The target is a bacterial minor capsid protein, possibly just one domain of it: MKTRKIKLRSIVKSHLPNKKWDAKFVYPNGNEKVVPFGARKNVNGKWVDMSDFTKHKNVTRKQRYLNRHSGMGEHWNKPDTPGALSKWILWNKPTLKASIADFKKRFNL

The starting binder is a 114-residue nanobody: QVQLVESGGGLVQAGGSLRLSCAASGSIFSIYLNGWYRQAPGKQRELVAAILSDGITGYADSVKGRFTLSRDNAKNTVYLQMNSLKPEDTAVYYCNVIMDRVYWGQGTQVTVSS

Here is the predicted structure of the unmutated complex.
């Protein structure tokens, strides 16, 4: 099979102050896309990470988050979207490393 | 496409027990997160209990120690054992599964008489 597919190049700290991560994708035509994901909030002039499942590991908070976000028009089957990245990387497995590995396997990236 | 069927609801006296079931059928791959919610008249739907595919559970504070969630992977079914029931547990109970999207059952009524 010819390997003309989307590739996940990297996940690094975001260039945006209100986001945790940038996912960098490379497309078959050579174009690149940066998708910021994971919320940070400003508290008294300082940006801080909002919690996620890789931090708190709480099953009921995971359920509530995923249930709420399922009704917000997110496309969890499109790996190059902020909602899918948040779901599969921040709200899937208890660690960031394990979630990234699962994400790459799930979407063949 | 996934269908969920809840069963086991009914009328029970305070202090009694009920066992709810949520059976999943259809295009099921590994179900990795199940939840039970409840909604009392005039109240918002609230999470009661959740279970991961590896069996790790979590409970709302209001039901800890009284409710136990378990799963039978061979039957694609989760069970909510509800003990020491109180009138405030009266609600319609809904199960869901979270996979590529969220699927909901139609609900089953639990009524606890004082």
């Amino acid at each position: 099979m010819k390997t003309r597919k989307i590739k996940l190049r990297s996940i690094v700290k975001s260039h945006l102050p209100n986001k945790k991560w940038d996912a960098k994708f490379v497309y078959p035509n050579g174009n690149e896309k940066v998708v910021p994901f994971g919320a940070r909030k400003n508290v008294n002039g300082k940006w801080v990470d909002m919690s996620d499942f890789t931090k708190h590991k709480n099953v009921t908070r995971k359920q509530r988050y995923l249930n709420r976000h399922s009704g917000m028009g997110e496309h969890w089957n499109k790996p190059d979207t902020p909602g899918a990245l948040s779901k599969w990387i921040l709200w899937n497995k208890p660690t960031l490393k394990a979630s990234i590995a699962d994400f790459k396997k799930r979407f063949n990236l | 496409q996934v269908q969920l069927v809840e069963s086991g609801g009914g009328l029970v006296q305070a202090g009694g027990s009920l066992r709810l079931s949520c059976a999943a059928s259809g295009s099921i791959f590994s179900i990795y997160l199940n939840g039970w919610y409840r909604q009392a008249p005039g109240k918002q739907r609230e999470l009661v209990a959740a279970i991961l595919s590896d069996g790790i559970t979590g409970y709302a504070d209001s039901v800890k120690g009284r409710f136990t969630l378990s799963r039978d992977n061979a039957k694609n079914t989760v069970y909510l054992q509800m003990n020491s029931l109180k009138p405030e547990d009266t609600a319609v109970y809904y199960c869901n599964v979270i996979m590529d999207r969220v699927y909901w059952g139609q609900g089953t009524q639990v009524t606890v008489s004082s």

The site is mostly helical and centres on target residues Val59 to Ser70, with Trp76 and Lys87 alongside. Target Gln63 forms hydrogen bonds with binder Tyr37 and Asn96, while binder Leu33, Leu47 and Ala50 pack around it. The nanobody's CDR2 loop lies by target Val59 and Lys62, and CDR3 reaches target Leu66, Ser70, Trp76 and Lys87. Numbering is sequential along each chain and follows no antibody scheme.

Nothing here is measured: all structures and outcomes are computed predictions. Each mutant is made from the template, meaning the best design so far.

## Mutant 1: positions 96 and 100

The edits are asparagine 96 to histidine and aspartate 100 to glutamate, both in CDR3. Asn96 hydrogen-bonds to target Gln63, and Asp100 only grazes target Trp76. With both edits, the complex is predicted to be far less stable, so the template stays. No reliable pose emerges. A bulkier ring may spoil the bond to Gln63, but either edit could be responsible.

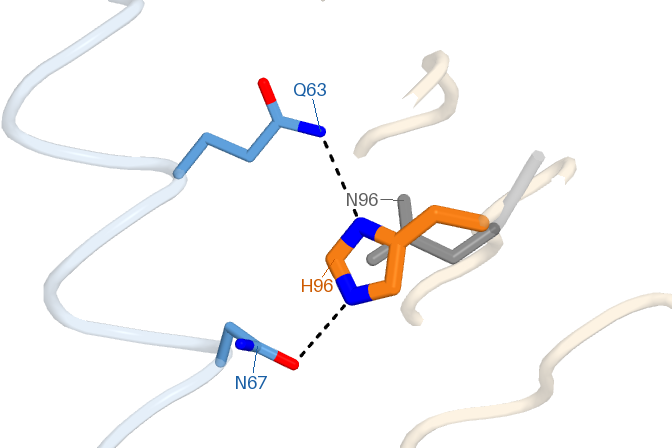
Asparagine 96 to histidine near target Gln63 and Asn67, with the old side chain gray, the new one orange and target residues blue. Only one of the repeated predictions is pictured each time, with dashes for its possible hydrogen bonds; some don't hold up in repeat predictions, and the text doesn't count them.

## Mutant 2: position 100

Aspartate 100 to glycine removes the side chain that grazes target Trp76. Predicted affinity falls steeply, and the edit is dropped. The binder cannot be placed with confidence, and losing so faint a contact hardly explains that. Aspartate may help hold CDR3 in shape, whereas glycine allows the backbone many more conformations.

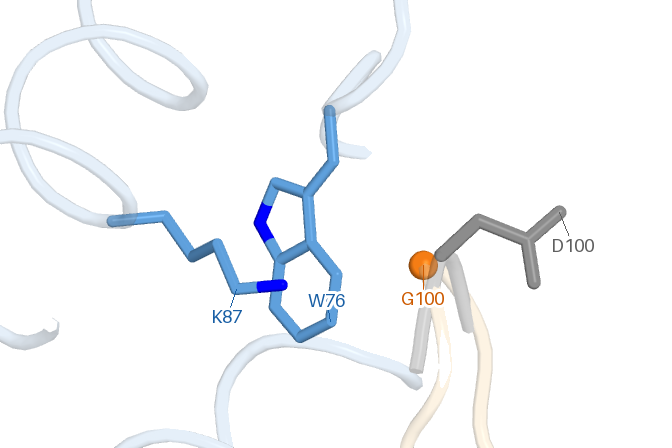
Aspartate 100 to glycine, with target Trp76 and Lys87.

## Mutant 3: positions 32 and 99

This mutant pairs tyrosine 32 to leucine in CDR1 with methionine 99 to leucine in CDR3. Tyr32 has no consistent target contact, while Met99 hydrogen-bonds through its backbone to target Lys87. Binding is expected to diminish, and neither edit is kept. The pose is too uncertain to read. Leucine offers the same backbone groups, so altered loop packing from either edit is a plausible cause.

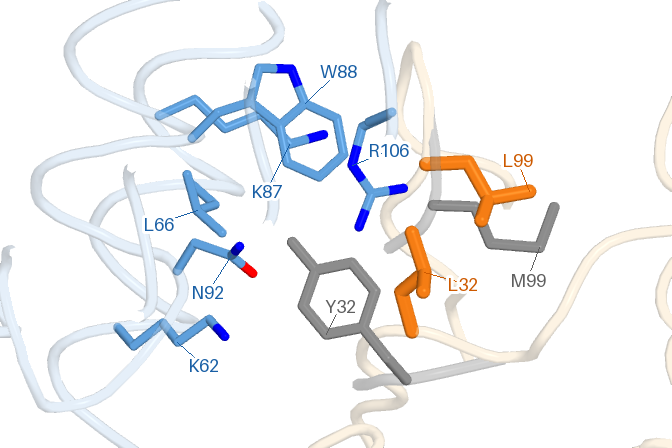
Methionine 99 to leucine and tyrosine 32 to leucine, with target residues including Lys62, Lys87 and Trp88.

## Mutant 4: positions 96 and 98

Here CDR3 takes asparagine 96 to aspartate and isoleucine 98 to tryptophan. Asn96 bonds to target Gln63, and Ile98 rests against target Leu66. This variant is predicted to be much the weaker binder and is set aside, with no dependable pose. Aspartate swaps a hydrogen bond donor for a charge and tryptophan needs much more room, so either might disrupt the fit.

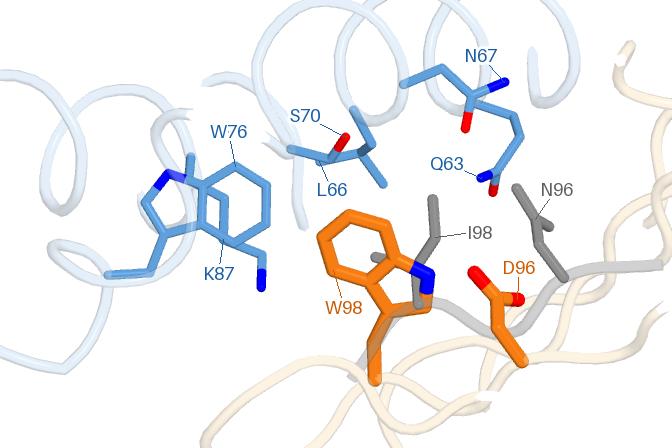
Asparagine 96 to aspartate and isoleucine 98 to tryptophan, with target residues including Gln63, Leu66 and Trp76.

## Mutant 5: positions 56 and 101

The edits are isoleucine 56 to tyrosine in CDR2 and arginine 101 to glycine in CDR3. The old residues lightly brush target Val59 and Trp76, respectively. The prediction: a far worse binder, so the starting design remains the template. No trustworthy pose is available to separate possible crowding by tyrosine from a loop loosened by glycine.

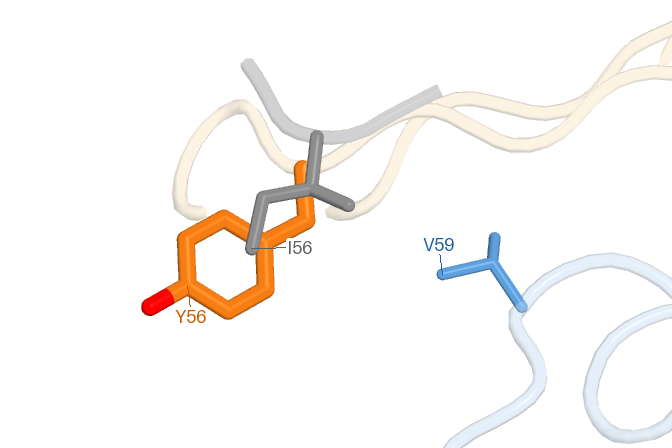
Isoleucine 56 to tyrosine, with target Val59.

## Mutant 6: position 51

Isoleucine 51 to threonine changes a CDR2 residue that just reaches target Val59. The modelled complex suggests tighter binding, and this mutant becomes the template.

Thr51 is still in only marginal contact with Val59, but other contacts shift. Binder Asn34 gains a backbone hydrogen bond to target Gln63, binder Ala50 now packs against target Val59 and Thr60, and binder Leu52 leaves target Lys62. The smaller, more polar side chain probably acts indirectly, letting its neighbours settle against the helix.

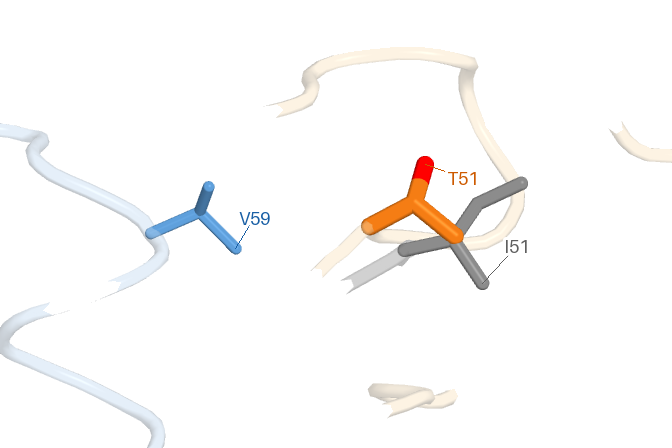
Isoleucine 51 to threonine, with target Val59.

## Mutant 7: positions 52 and 56

CDR2 takes leucine 52 to aspartate and isoleucine 56 to threonine. In the template, both old residues lie against target Val59. Once the binder has these edits, the complex is predicted to be more stable, and both carry forward.

Asp52 and Thr56 keep the Val59 contacts, and Asp52 adds a salt bridge to target Lys62. Binder Ile98 also picks up target Trp76. Pairing a carboxylate with the positive lysine is the likeliest source of the gain, although the two edits are not tested separately.

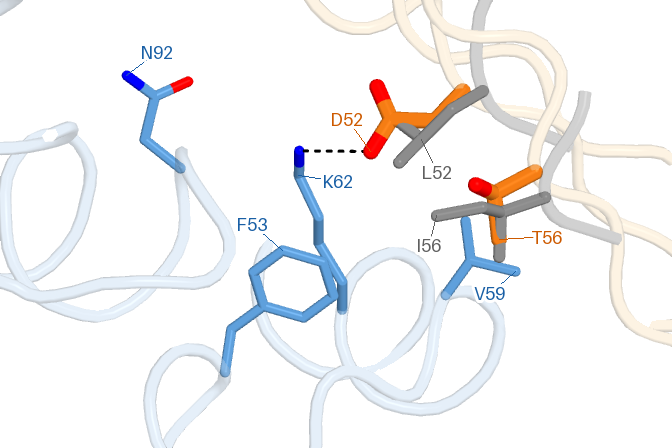
Leucine 52 to aspartate and isoleucine 56 to threonine, with target Phe53, Val59, Lys62 and Asn92.

## Mutant 8: positions 101 and 102

The edits are arginine 101 to serine and valine 102 to isoleucine in CDR3. Arg101 skims target Trp76, while Val102 sits against target Ser70 and Trp76. Computed affinity rises, making this the new template.

Ser101 still only skims Trp76. Ile102 now contacts target Asn67 and Ser70, and binder Ile98 gives up a contact with target Gln63. Isoleucine's extra carbon may fit the helix better, but removing arginine's charge near a lysine-rich target could also help.

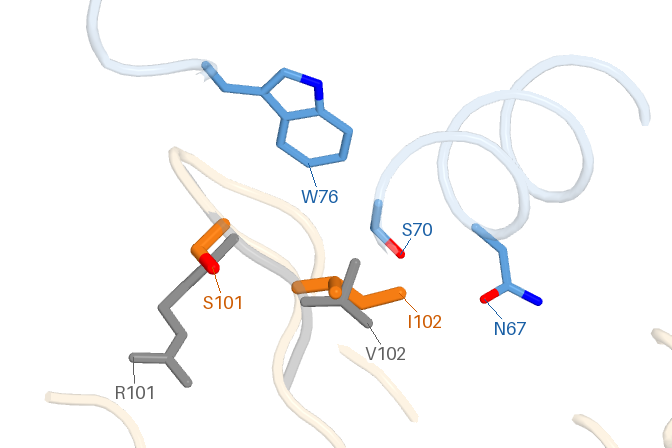
Arginine 101 to serine and valine 102 to isoleucine, with target Asn67, Ser70 and Trp76.

## Mutant 9: positions 33 and 51

This mutant combines leucine 33 to isoleucine in CDR1 with threonine 51 to isoleucine, a reversion. Leu33 packs against target Lys62 and Gln63, and Thr51 grazes target Val59. Expected binding is diminished, so the template stands. Both new residues keep the same partners, which means the contacts do not explain the loss.

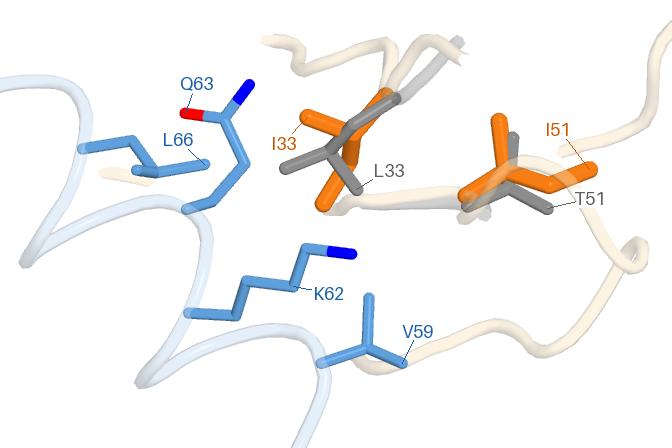
Leucine 33 to isoleucine and threonine 51 to isoleucine, with target Val59, Lys62, Gln63 and Leu66.

## Mutant 10: positions 29 and 33

CDR1 takes phenylalanine 29 to leucine and leucine 33 to isoleucine. Phe29 makes no lasting target contact, and Leu33 lies on target Lys62 and Gln63. The variant is predicted to be a weaker binder than the template and is discarded. Contacts at both positions are unchanged. Suspicion falls on Ile33, shared with the previous mutant, though neither pair isolates it.

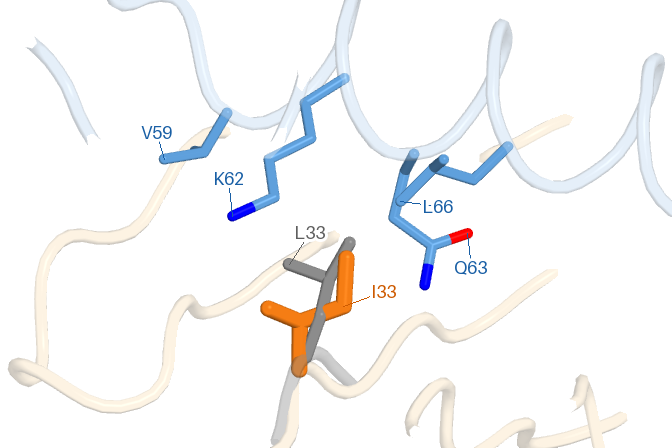
Leucine 33 to isoleucine, with target Val59, Lys62, Gln63 and Leu66.

## Mutant 11: positions 33 and 100

Leucine 33 to isoleucine now comes with aspartate 100 to arginine. Leu33 contacts target Lys62 and Gln63, while Asp100 brushes target Trp76 and Trp88. The computed result: a much worse binder, which is not kept.

Ile33 retains both partners. Arg100 reaches target Asn77, Trp88 and Phe107 and hydrogen-bonds to the backbone of target Arg106. Extra contacts need not mean a better design, and these may come at the cost of a distorted CDR3 or charge repulsion.

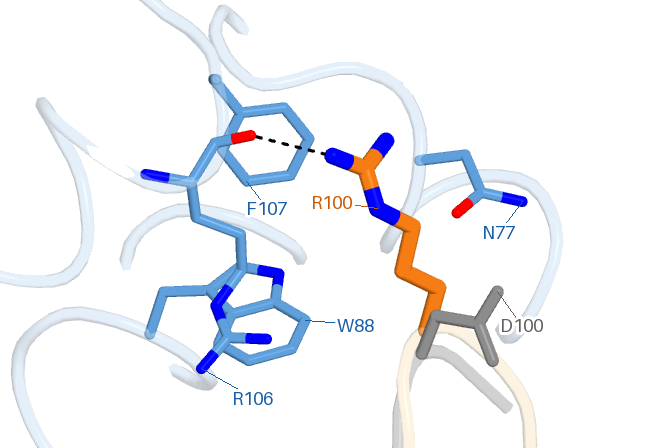
Aspartate 100 to arginine, with target Asn77, Trp88, Arg106 and Phe107.

## Mutant 12: position 31

Isoleucine 31 to threonine alters a CDR1 residue with no regular partner on the target. The modelled complex suggests essentially unchanged binding, and the template keeps Ile31. Thr31 finds no regular partner either, which probably explains the tolerance.

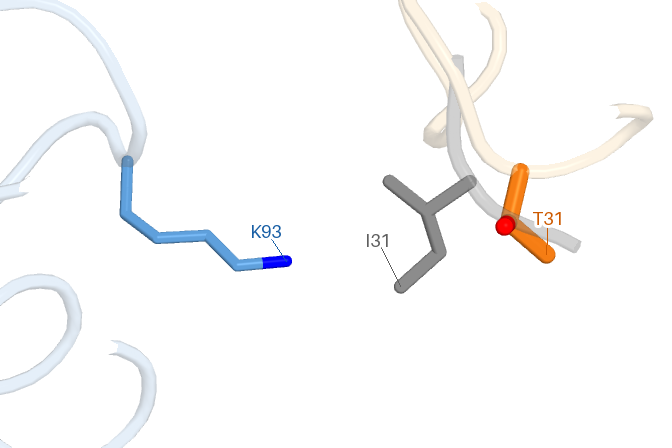
Isoleucine 31 to threonine, with target Lys93.

## Mutant 13: position 33

Leucine 33 to isoleucine is made alone, at the contact with target Lys62 and Gln63. With this edit the complex is predicted to be less stable, so Leu33 stays.

Here Ile33 only grazes target Lys62, Gln63 and Leu66. Isoleucine branches closer to the backbone than leucine and probably fits less well, even where it retains the contacts, as in the paired mutants. This edit could account for mutants 9 and 10, while the larger loss in mutant 11 suggests an added cost from Arg100.

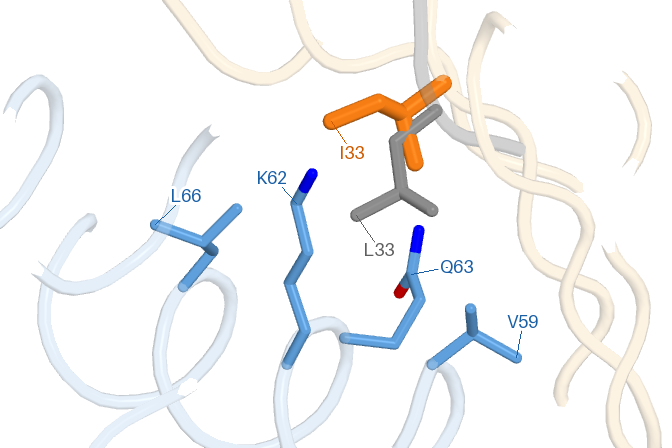
Leucine 33 to isoleucine, beside target Val59, Lys62, Gln63 and Leu66.

## Mutant 14: position 29

Phenylalanine 29 to leucine is made alone, at a position without persistent target contact. Predicted affinity stays about where it was, and the template is unchanged. Leu29 also stays off the target, although binder Tyr37 gains packing against target Gln63. This supports Ile33 as the cause of the loss in mutant 10.

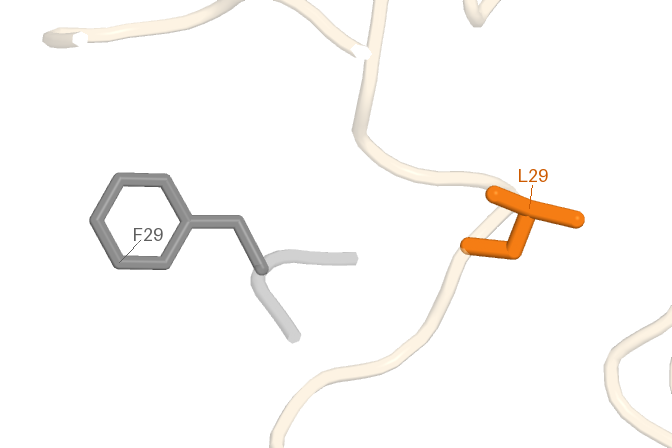
Phenylalanine 29 to leucine, with the old binder laid onto the new pose and no target residue close enough to draw.

## Mutant 15: position 33

Leucine 33 to tyrosine puts an aromatic ring where leucine meets target Lys62 and Gln63. Binding is expected to be greatly diminished, and the edit is dropped. Tyr33 keeps Lys62 and hydrogen-bonds to target Asn92, but loses Gln63. Together with the isoleucine result, this suggests that leucine's particular shape matters more than added bulk or a new polar bond.

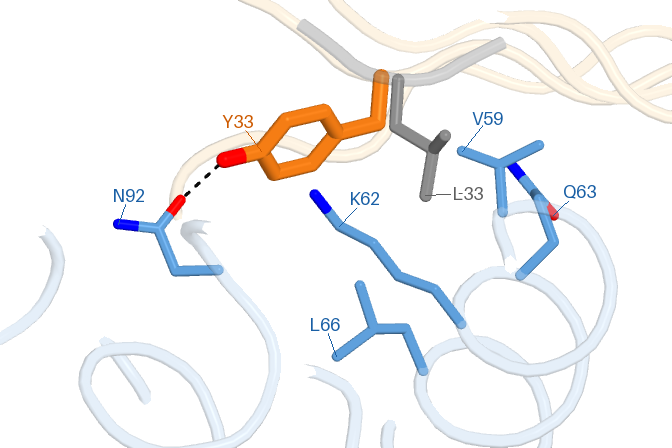
Leucine 33 to tyrosine, with target Val59, Lys62, Gln63, Leu66 and Asn92.

## Mutant 16: positions 52 and 101

Aspartate 52 to leucine and serine 101 to arginine restore two starting residues. Asp52 forms the salt bridge with target Lys62, and Ser101 skims target Trp76. The modelled complex suggests much looser binding, so neither edit is kept. Leu52 rests on target Val59 with no charge to offer Lys62, and Arg101 hardly touches Trp76. The lost salt bridge is the likelier cause, though arginine may contribute.

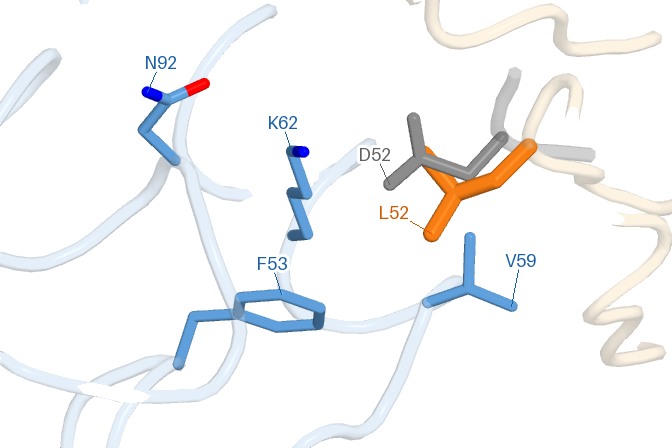
Aspartate 52 to leucine, with target Phe53, Val59, Lys62 and Asn92.

## What the target wants

The best design is mutant 8: QVQLVESGGGLVQAGGSLRLSCAASGSIFSIYLNGWYRQAPGKQRELVAATDSDGTTGYADSVKGRFTLSRDNAKNTVYLQMNSLKPEDTAVYYCNVIMDSIYWGQGTQVTVSS

It carries isoleucine 51 to threonine, leucine 52 to aspartate, isoleucine 56 to threonine, arginine 101 to serine and valine 102 to isoleucine. It is predicted to bind far better than the start, with moderate confidence in the modelled interface.

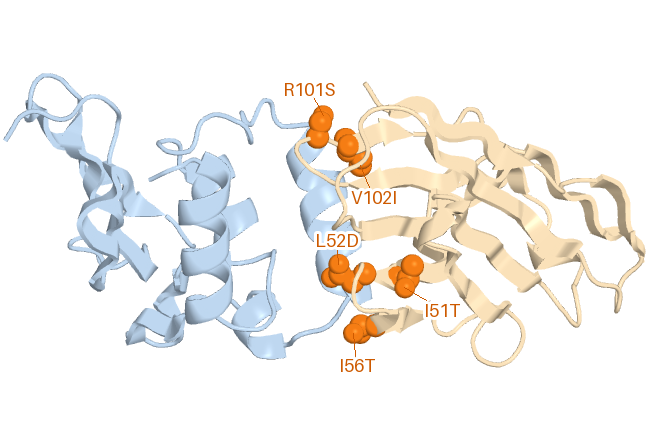
The whole final complex, with the target pale blue, the binder pale orange and side chains that differ from the start as orange spheres.

The predictions favor a binder that surrounds target Gln63, with hydrogen bonds from binder Tyr37 and Asn96 and aliphatic packing from binder Leu33, Leu47 and Ala50. Tyr37 also bonds to target Asn67, against which binder Trp104 rests. Of these positions only 33 is edited alone, and there leucine beats both isoleucine and tyrosine.

In CDR2, they favor threonine at 51 and an acidic residue at 52 facing target Lys62, accompanied by Thr56 on target Val59. In CDR3, the favored design has medium-sized hydrophobic side chains, with Ile98 on target Leu66 and Trp76 and Ile102 on target Asn67 and Ser70. It also has a small serine at 101 and keeps the backbone bond from Met99 to target Lys87.

The predictions argue against glycine or arginine in place of binder Asp100, despite its faint contacts. Edits to binder Asn96 and Ile98 also look risky, though that evidence comes only from pairs. Binder positions 29 and 31 tolerate the edits tried, but offer no predicted gain.